The starting design is a nanobody modelled against HypA, a bacterial hydrogenase maturation factor. It lies across a helical surface and the edge of a neighbouring strand.

Target: MHEVGIAEEIYRVCRQSVEANGGGRLARVRVAVGELSAVEPDLLEFAWRGVVAGGPDESAELVIEWRPAVQVCTNCGHRTGGNHTARGAWLSVCPQCGGLMSIEGGRELDIIDLTIEEGG

Starting nanobody: QVQLQESGGGLVQAGGSLRLSCAASGSISDAESAGWYRQAPGKQREFVAISTPDFLIYAGSVKGRFTISRDNAKNTVYLQMNSLEPEDTAVYYCNVRKDGVNYWGQGTQVTVSA

Here is the predicted structure of the unmutated complex.
Amino acid sequence: MHEVGIAEEIYRVCRQSVEANGGGRLARVRVAVGELSAVEPDLLEFAWRGVVAGGPDESAELVIEWRPAVQVCTNCGHRTGGNHTARGAWLSVCPQCGGLMSIEGGRELDIIDLTIEEGG
Amino acid sequence: QVQLQESGGGLVQAGGSLRLSCAASGSISDAESAGWYRQAPGKQREFVAISTPDFLIYAGSVKGRFTISRDNAKNTVYLQMNSLEPEDTAVYYCNVRKDGVNYWGQGTQVTVSA
Repeated sequence: MHEVGIAEEIYRVCRQSVEANGGGRLARVRVAVGELSAVEPDLLEFAWRGVVAGGPDESAELVIEWRPAVQVCTNCGHRTGGNHTARGAWLSVCPQCGGLMSIEGGRELDIIDLTIEEGG
Repeated sequence: QVQLQESGGGLVQAGGSLRLSCAASGSISDAESAGWYRQAPGKQREFVAISTPDFLIYAGSVKGRFTISRDNAKNTVYLQMNSLEPEDTAVYYCNVRKDGVNYWGQGTQVTVSA
């Protein structure tokens, strides 16, 4: 599953950071996931639980920050979109001026930050 | 088994660009991942970017400004750094994971002046 591989790499990065900080336990990692990333948030969360299960960071939280794609008019700069439920609502022409719409953002797969708890 | 040599660091003005290279002594085409980490003075080492055969992951602080890539024919990993800011000042380390083993370079200094 695509999301399992991503969760595994995110966790690997987190473990390297924990060890570089002198050890401890991973409490949380925040990731940005774009609407157009081909990554399903619910599947990534499910995969994360499997990746951390039974290990030292079993309780570590994966926090997903959703990043919607936005349409921007190439002629007048009008911006639309930017909501999590706007499926199939992509415009081909600008409602303000009739110009062509382009797509910005929505392709994120980024680690924003992580939180480490020190042992003992 | 794999030796990594970074190059391309130096002094650059804010807003400028640098391209870091990491040459590997052997093939990296079958490596599980290749990536970059950095460590600023007085701070702990932090993740910058990682490339796998299937996807790329960036630190949020560099997203849109930095691009990781690799040239398997040259056994080289690159980090293109654009729109550099003073807070990007750090020693940058190359990492390659191959056959379950992590390999690290010695680091290259990047200094971004105002």

Numbering is sequential along each chain. The binder's Phe47, Phe55 and Ile57 cover the target's Ile6, Val13, Leu109 and Ile111, while its Tyr58 and Gly60 pair with the backbone of Ile111. All structures and binding effects here come from prediction, not from laboratory tests. Each design makes swaps in the incumbent, the best binder so far.

The first design combines p.Ser33Glu in CDR1 with p.Arg97Thr in CDR3, and ranks far lower. Ser33 originally grazes the target's Glu9, and Arg97 rests against its Arg12. The variant has no reliable placement; an acid near Glu9 may be repelled.

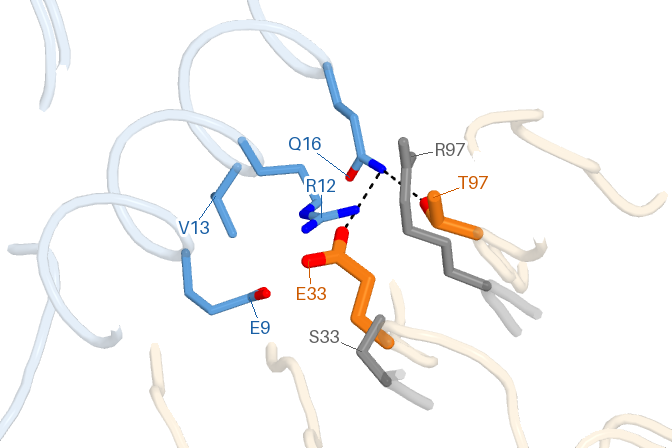
Swaps p.Ser33Glu and p.Arg97Thr near target Glu9, Arg12 and Gln16, with old side chains gray, new ones orange and target residues blue. Here and below, any dashes link polar atoms that lie close in one sampled model; the description keeps to bonds found in a majority of the models.

With p.Ser33Asn and p.Tyr58Asn, predicted affinity decreases sharply. CDR2 position 58 binds target Ile111 through its backbone, which asparagine could also do, yet no dependable complex emerges. The contacts do not explain why.

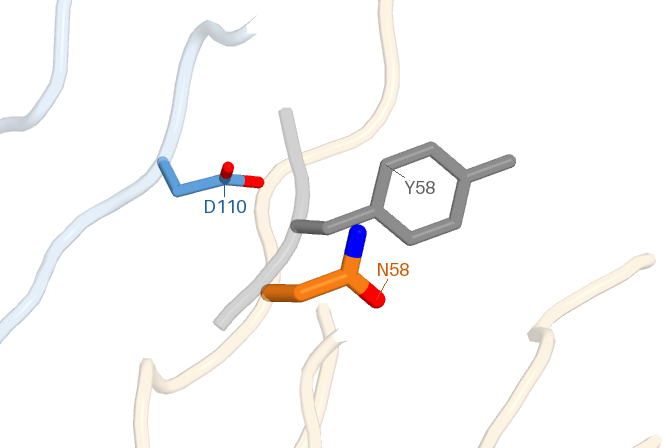
Swap p.Tyr58Asn beside target Asp110.

Pairing p.Phe55Tyr with p.Tyr58Arg gives a poorer predicted binder. The CDR2 ring at 55 keeps target Ile6 and Glu9 but loses Gly5, perhaps because the hydroxyl fits badly. Arg58 retains the backbone bond, while the binder's Lys63 shifts its salt bridge from target Asp110 to Glu108.

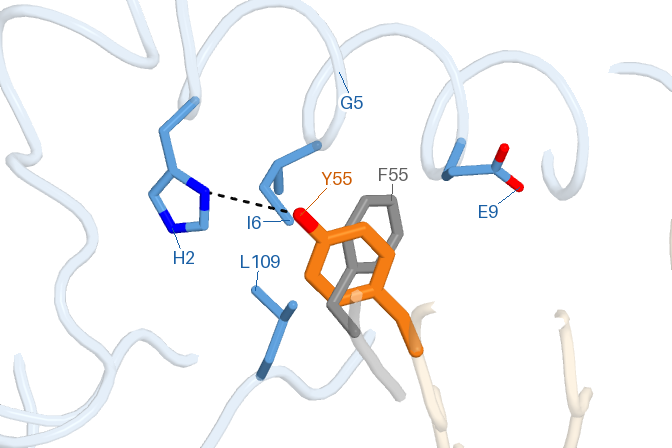
Swap p.Phe55Tyr among target Gly5, Ile6 and Glu9.

The predicted effect of p.Phe55Trp with p.Ala59Pro is strongly negative, and the binding mode becomes uncertain. Tryptophan may be too bulky where phenylalanine meets the target helix, and proline could distort the backbone that pairs with target Ile111.

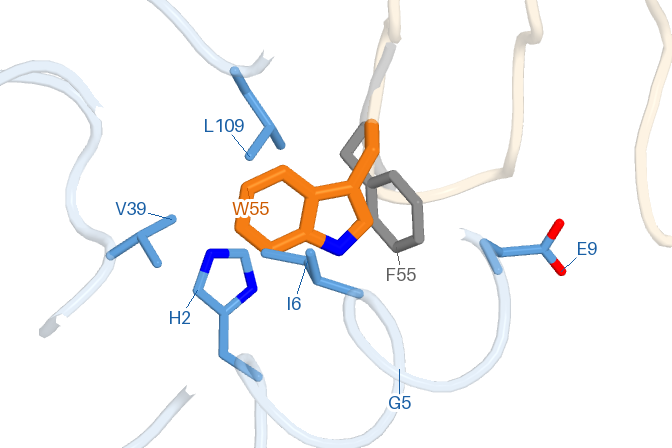
Swap p.Phe55Trp, overlaid on the earlier pose, near target Gly5, Ile6 and Glu9.

A design carrying p.Tyr58Glu and p.Arg97Gly ranks much lower, without a trustworthy pose. Glu58 would bring negative charge near target Asp110, and glycine removes the side chain that leans on target Arg12. Either could be costly.

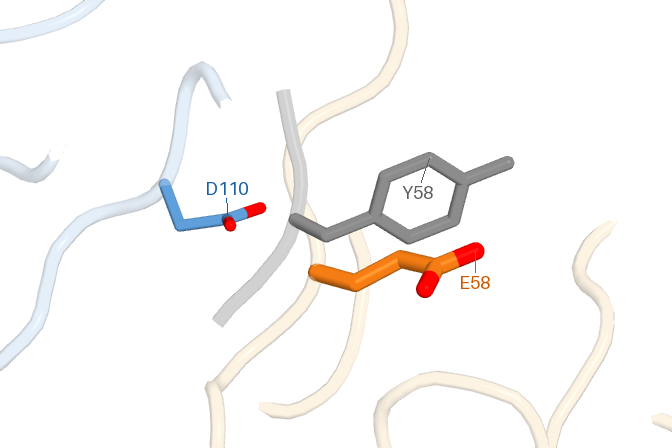
Swap p.Tyr58Glu beside target Asp110.

Next come p.Ile57Tyr and p.Arg97His, which make a much poorer predicted binder with no settled position. Ile57 normally fits against target Leu109 and Ile111, where a broad polar ring may be awkward. Histidine's effect beside target Arg12 cannot be separated out.

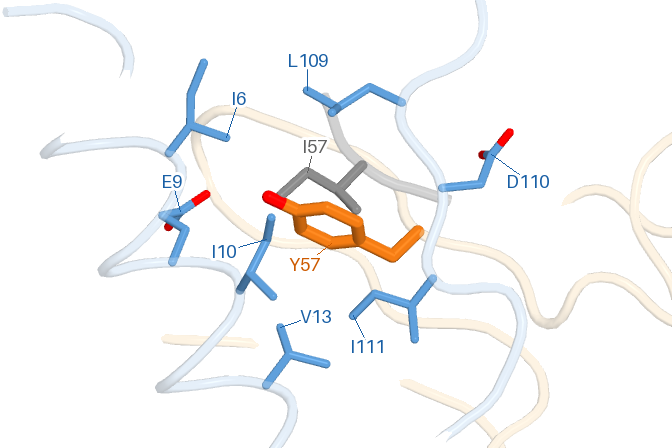
Swap p.Ile57Tyr near target Leu109 and Ile111.

With p.Glu32Lys and p.Tyr58Arg, predicted affinity increases greatly, and this design becomes the incumbent. In CDR1, Glu32 has no steady contact, whereas Lys32 brushes target Glu8 and Glu9, plausibly a better charge match. Arg58 adds backbone bonding to target Leu109 and a salt bridge to Asp110. The binder's Lys63 turns to Glu108, and its Ile50 meets Glu9. Arg58 makes neither new bond when paired with Tyr55, so context appears to matter.

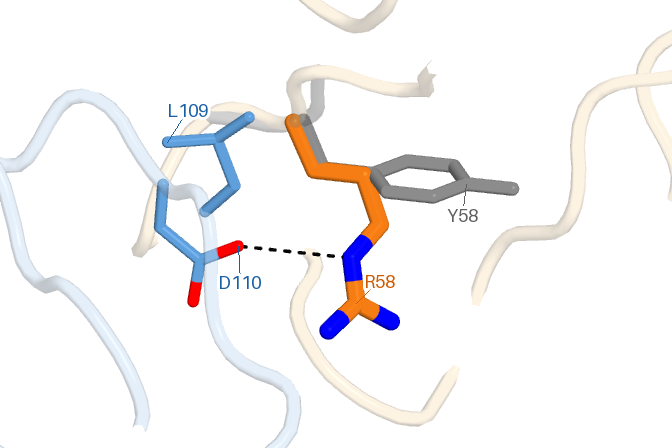
Swap p.Tyr58Arg beside target Leu109 and Asp110.

Adding p.Lys32Tyr and p.Asn102Glu has a positive predicted effect, and both carry forward. Tyr32 lies against target Glu9 more fully than lysine does. In CDR3, the incumbent's Asn102 hydrogen-bonds to target Arg12; glutamate forms a salt bridge there and also bonds to Gln16, serving both a charged and a polar partner.

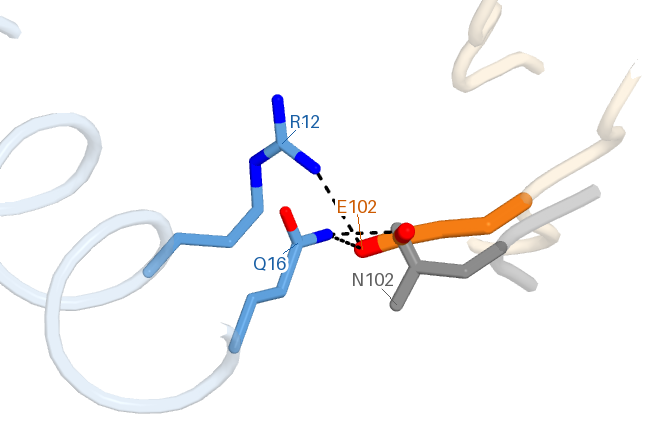
Swap p.Asn102Glu facing target Arg12 and Gln16.

The reversions p.Arg58Tyr and p.Glu102Asn rank far lower. Position 58 loses its bonds to target Leu109 and Asp110, though the binder's Lys63 returns to Asp110. Asn102 keeps target Gln16 but cannot form the Arg12 salt bridge, and the binder's Arg97 loses a bridge to Glu9. Tyr32 alone does not sustain the gains.

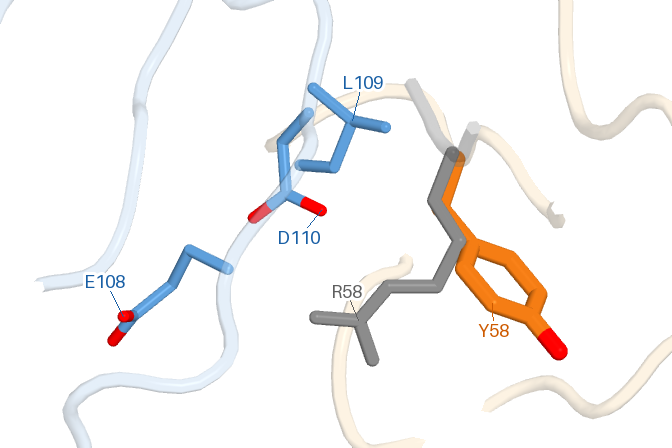
Swap p.Arg58Tyr beside target Glu108, Leu109 and Asp110.

For p.Ser33Tyr with p.Arg97Asp, the predicted effect is strongly negative and no clear pose forms. In the incumbent, Ser33 hydrogen-bonds to target Arg12 and Arg97 bridges to Glu9. Tyrosine may crowd the serine's site, while aspartate could repel Glu9 even as it complements Arg12.

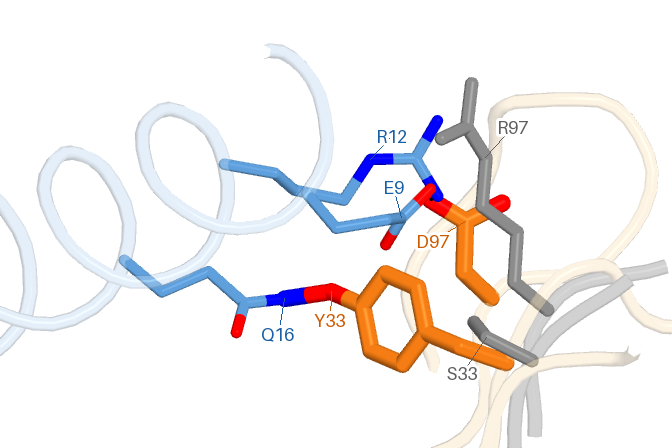
Swaps p.Ser33Tyr and p.Arg97Asp near target Glu9, Arg12 and Gln16.

Swapping in p.Ile57Leu and p.Asn95Trp leaves predicted affinity about level, so the incumbent stays. Leucine keeps target Leu109 and Ile111 and also reaches Glu9 and Ile10. CDR3's Trp95, like the asparagine, makes only glancing contact. The binder's Ser33 and Glu102 lose their bonds to Arg12, possibly cancelling any packing gain.

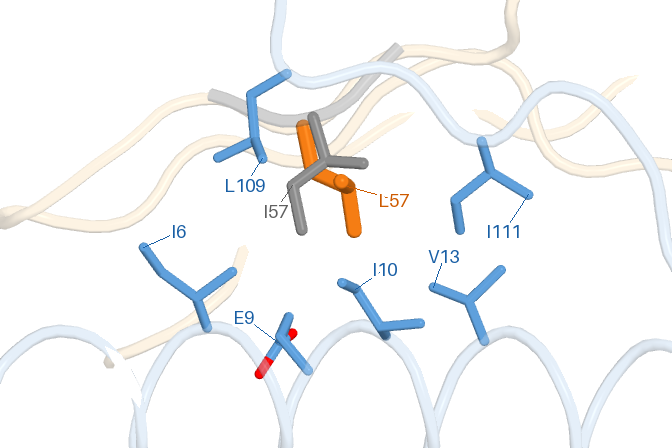
Swap p.Ile57Leu among target Glu9, Ile10, Leu109 and Ile111.

Combining p.Phe55Tyr and p.Glu102Gln yields a far poorer predicted binder that cannot be placed reliably. Glutamine lacks the charge that pairs with target Arg12, and tyrosine again brings a hydroxyl to the largely nonpolar site around target Gly5, Ile6 and Leu109.

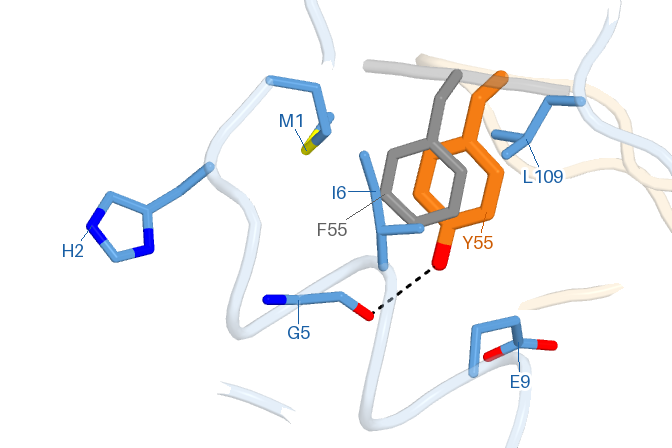
Swap p.Phe55Tyr near target Gly5, Ile6, Glu9 and Leu109.

Predicted affinity decreases steeply with p.Arg58Lys and p.Ala59Ile. Lysine keeps the salt bridge to target Asp110 and the backbone bond to Ile111, but not the one to Leu109, and the binder's Ile50 leaves Glu9. Ile59, like alanine, only skims Ile111, so its branching may disturb the strand pairing without adding useful contact.

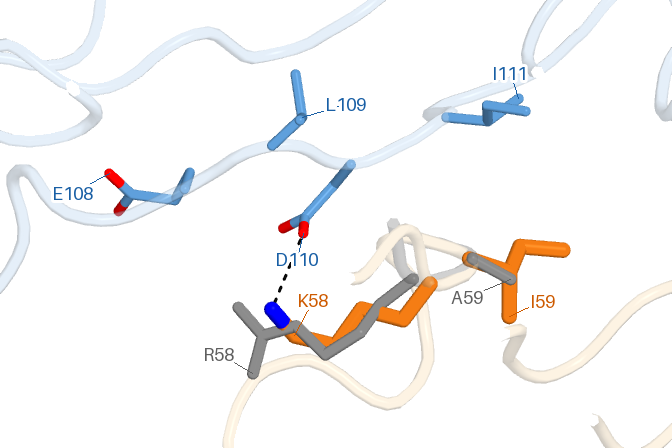
Swaps p.Arg58Lys and p.Ala59Ile along target Leu109, Asp110 and Ile111.

The design with p.Ser33Tyr and p.Arg97Tyr ranks much lower, its pose unresolved. It gives up the serine that bonds to target Arg12 and the arginine that bridges to target Glu9, and two large rings may be hard to accommodate there.

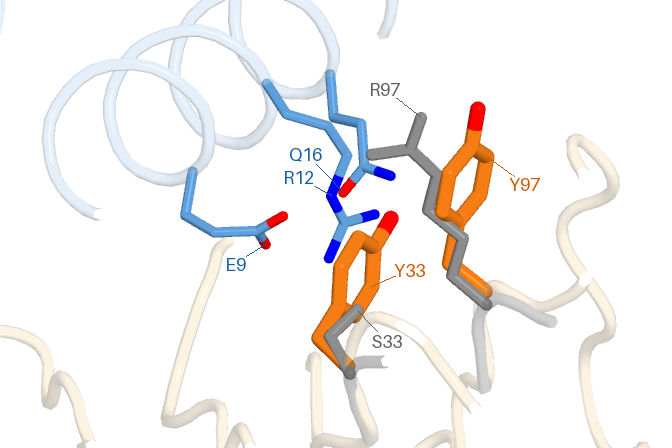
Swaps p.Ser33Tyr and p.Arg97Tyr, overlaid on the earlier pose, near target Glu9, Arg12 and Gln16.

Together, p.Arg58Lys and p.Arg97Tyr give a better predicted binder, the new incumbent. Lys58 keeps the backbone bonds to target Leu109 and Ile111, without a salt bridge. Tyr97 rests against target Arg12 with no like-charge repulsion, which may outweigh the loss of Glu9 contacts from binder positions 97 and 32. Since both swaps are tolerated here, suspicion for the two preceding declines falls on Ile59 and Tyr33.

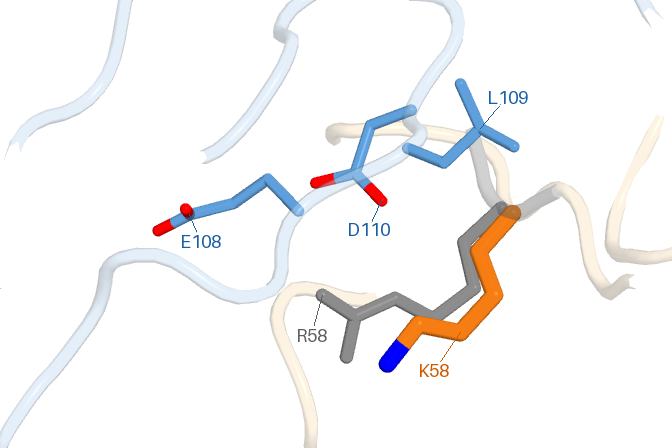
Swap p.Arg58Lys beside target Glu108, Leu109 and Asp110.

With p.Lys58Tyr and p.Glu102Asp, the ranking is essentially unchanged and the incumbent stays. Tyr58 preserves the backbone pairing, and the binder's Lys63 bridges to target Asp110. Asp102 holds target Arg12 and Gln16 as glutamate does, suggesting that charge matters more than length there.

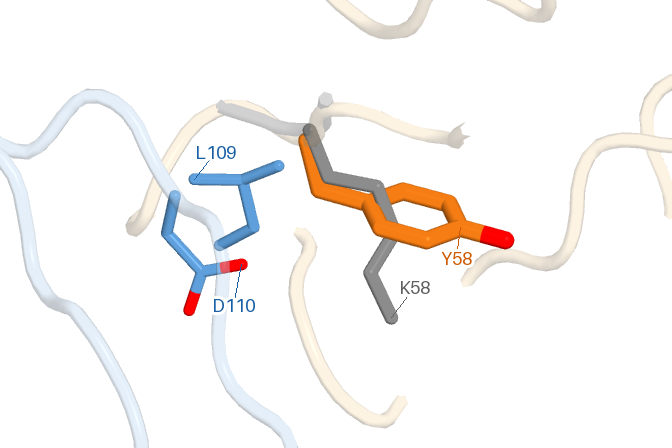
Swap p.Lys58Tyr beside target Leu109 and Asp110.

The best design overall carries p.Glu32Tyr, p.Tyr58Lys, p.Arg97Tyr and p.Asn102Glu. It ranks far higher than the start, and its predicted interface is confident.

Final nanobody: QVQLQESGGGLVQAGGSLRLSCAASGSISDAYSAGWYRQAPGKQREFVAISTPDFLIKAGSVKGRFTISRDNAKNTVYLQMNSLEPEDTAVYYCNVYKDGVEYWGQGTQVTVSA

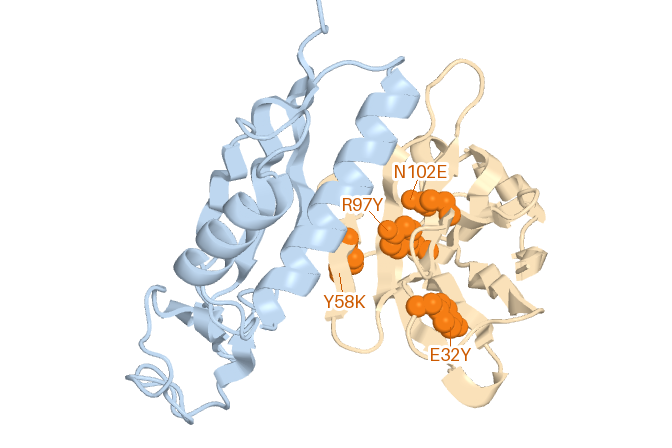
The final complex, with the target pale blue, the binder pale orange and side chains that differ from the start as orange spheres.

The predictions favor a binder with a nonpolar core: Phe47 against target Val13 and Ile111, Phe55 against Gly5, Ile6 and Leu109, and isoleucine or leucine at 57. Binder positions 58 and 60 should pair with the target strand. That pairing seems more important than charge at 58, where arginine, lysine and tyrosine can each serve. Around target Arg12, the favored binder residues are a small Ser33, an aromatic Tyr97 and an acid at 102 that also reaches Gln16. Position 32 appears to prefer lysine or tyrosine to an acid.

Because the swaps come in pairs, individual preferences remain inferences. With that caution, the predictions argue against larger residues at binder positions 33 and 59, tyrosine or tryptophan at 55, tyrosine at 57, glutamate or asparagine at 58, and losing the negative charge at 102.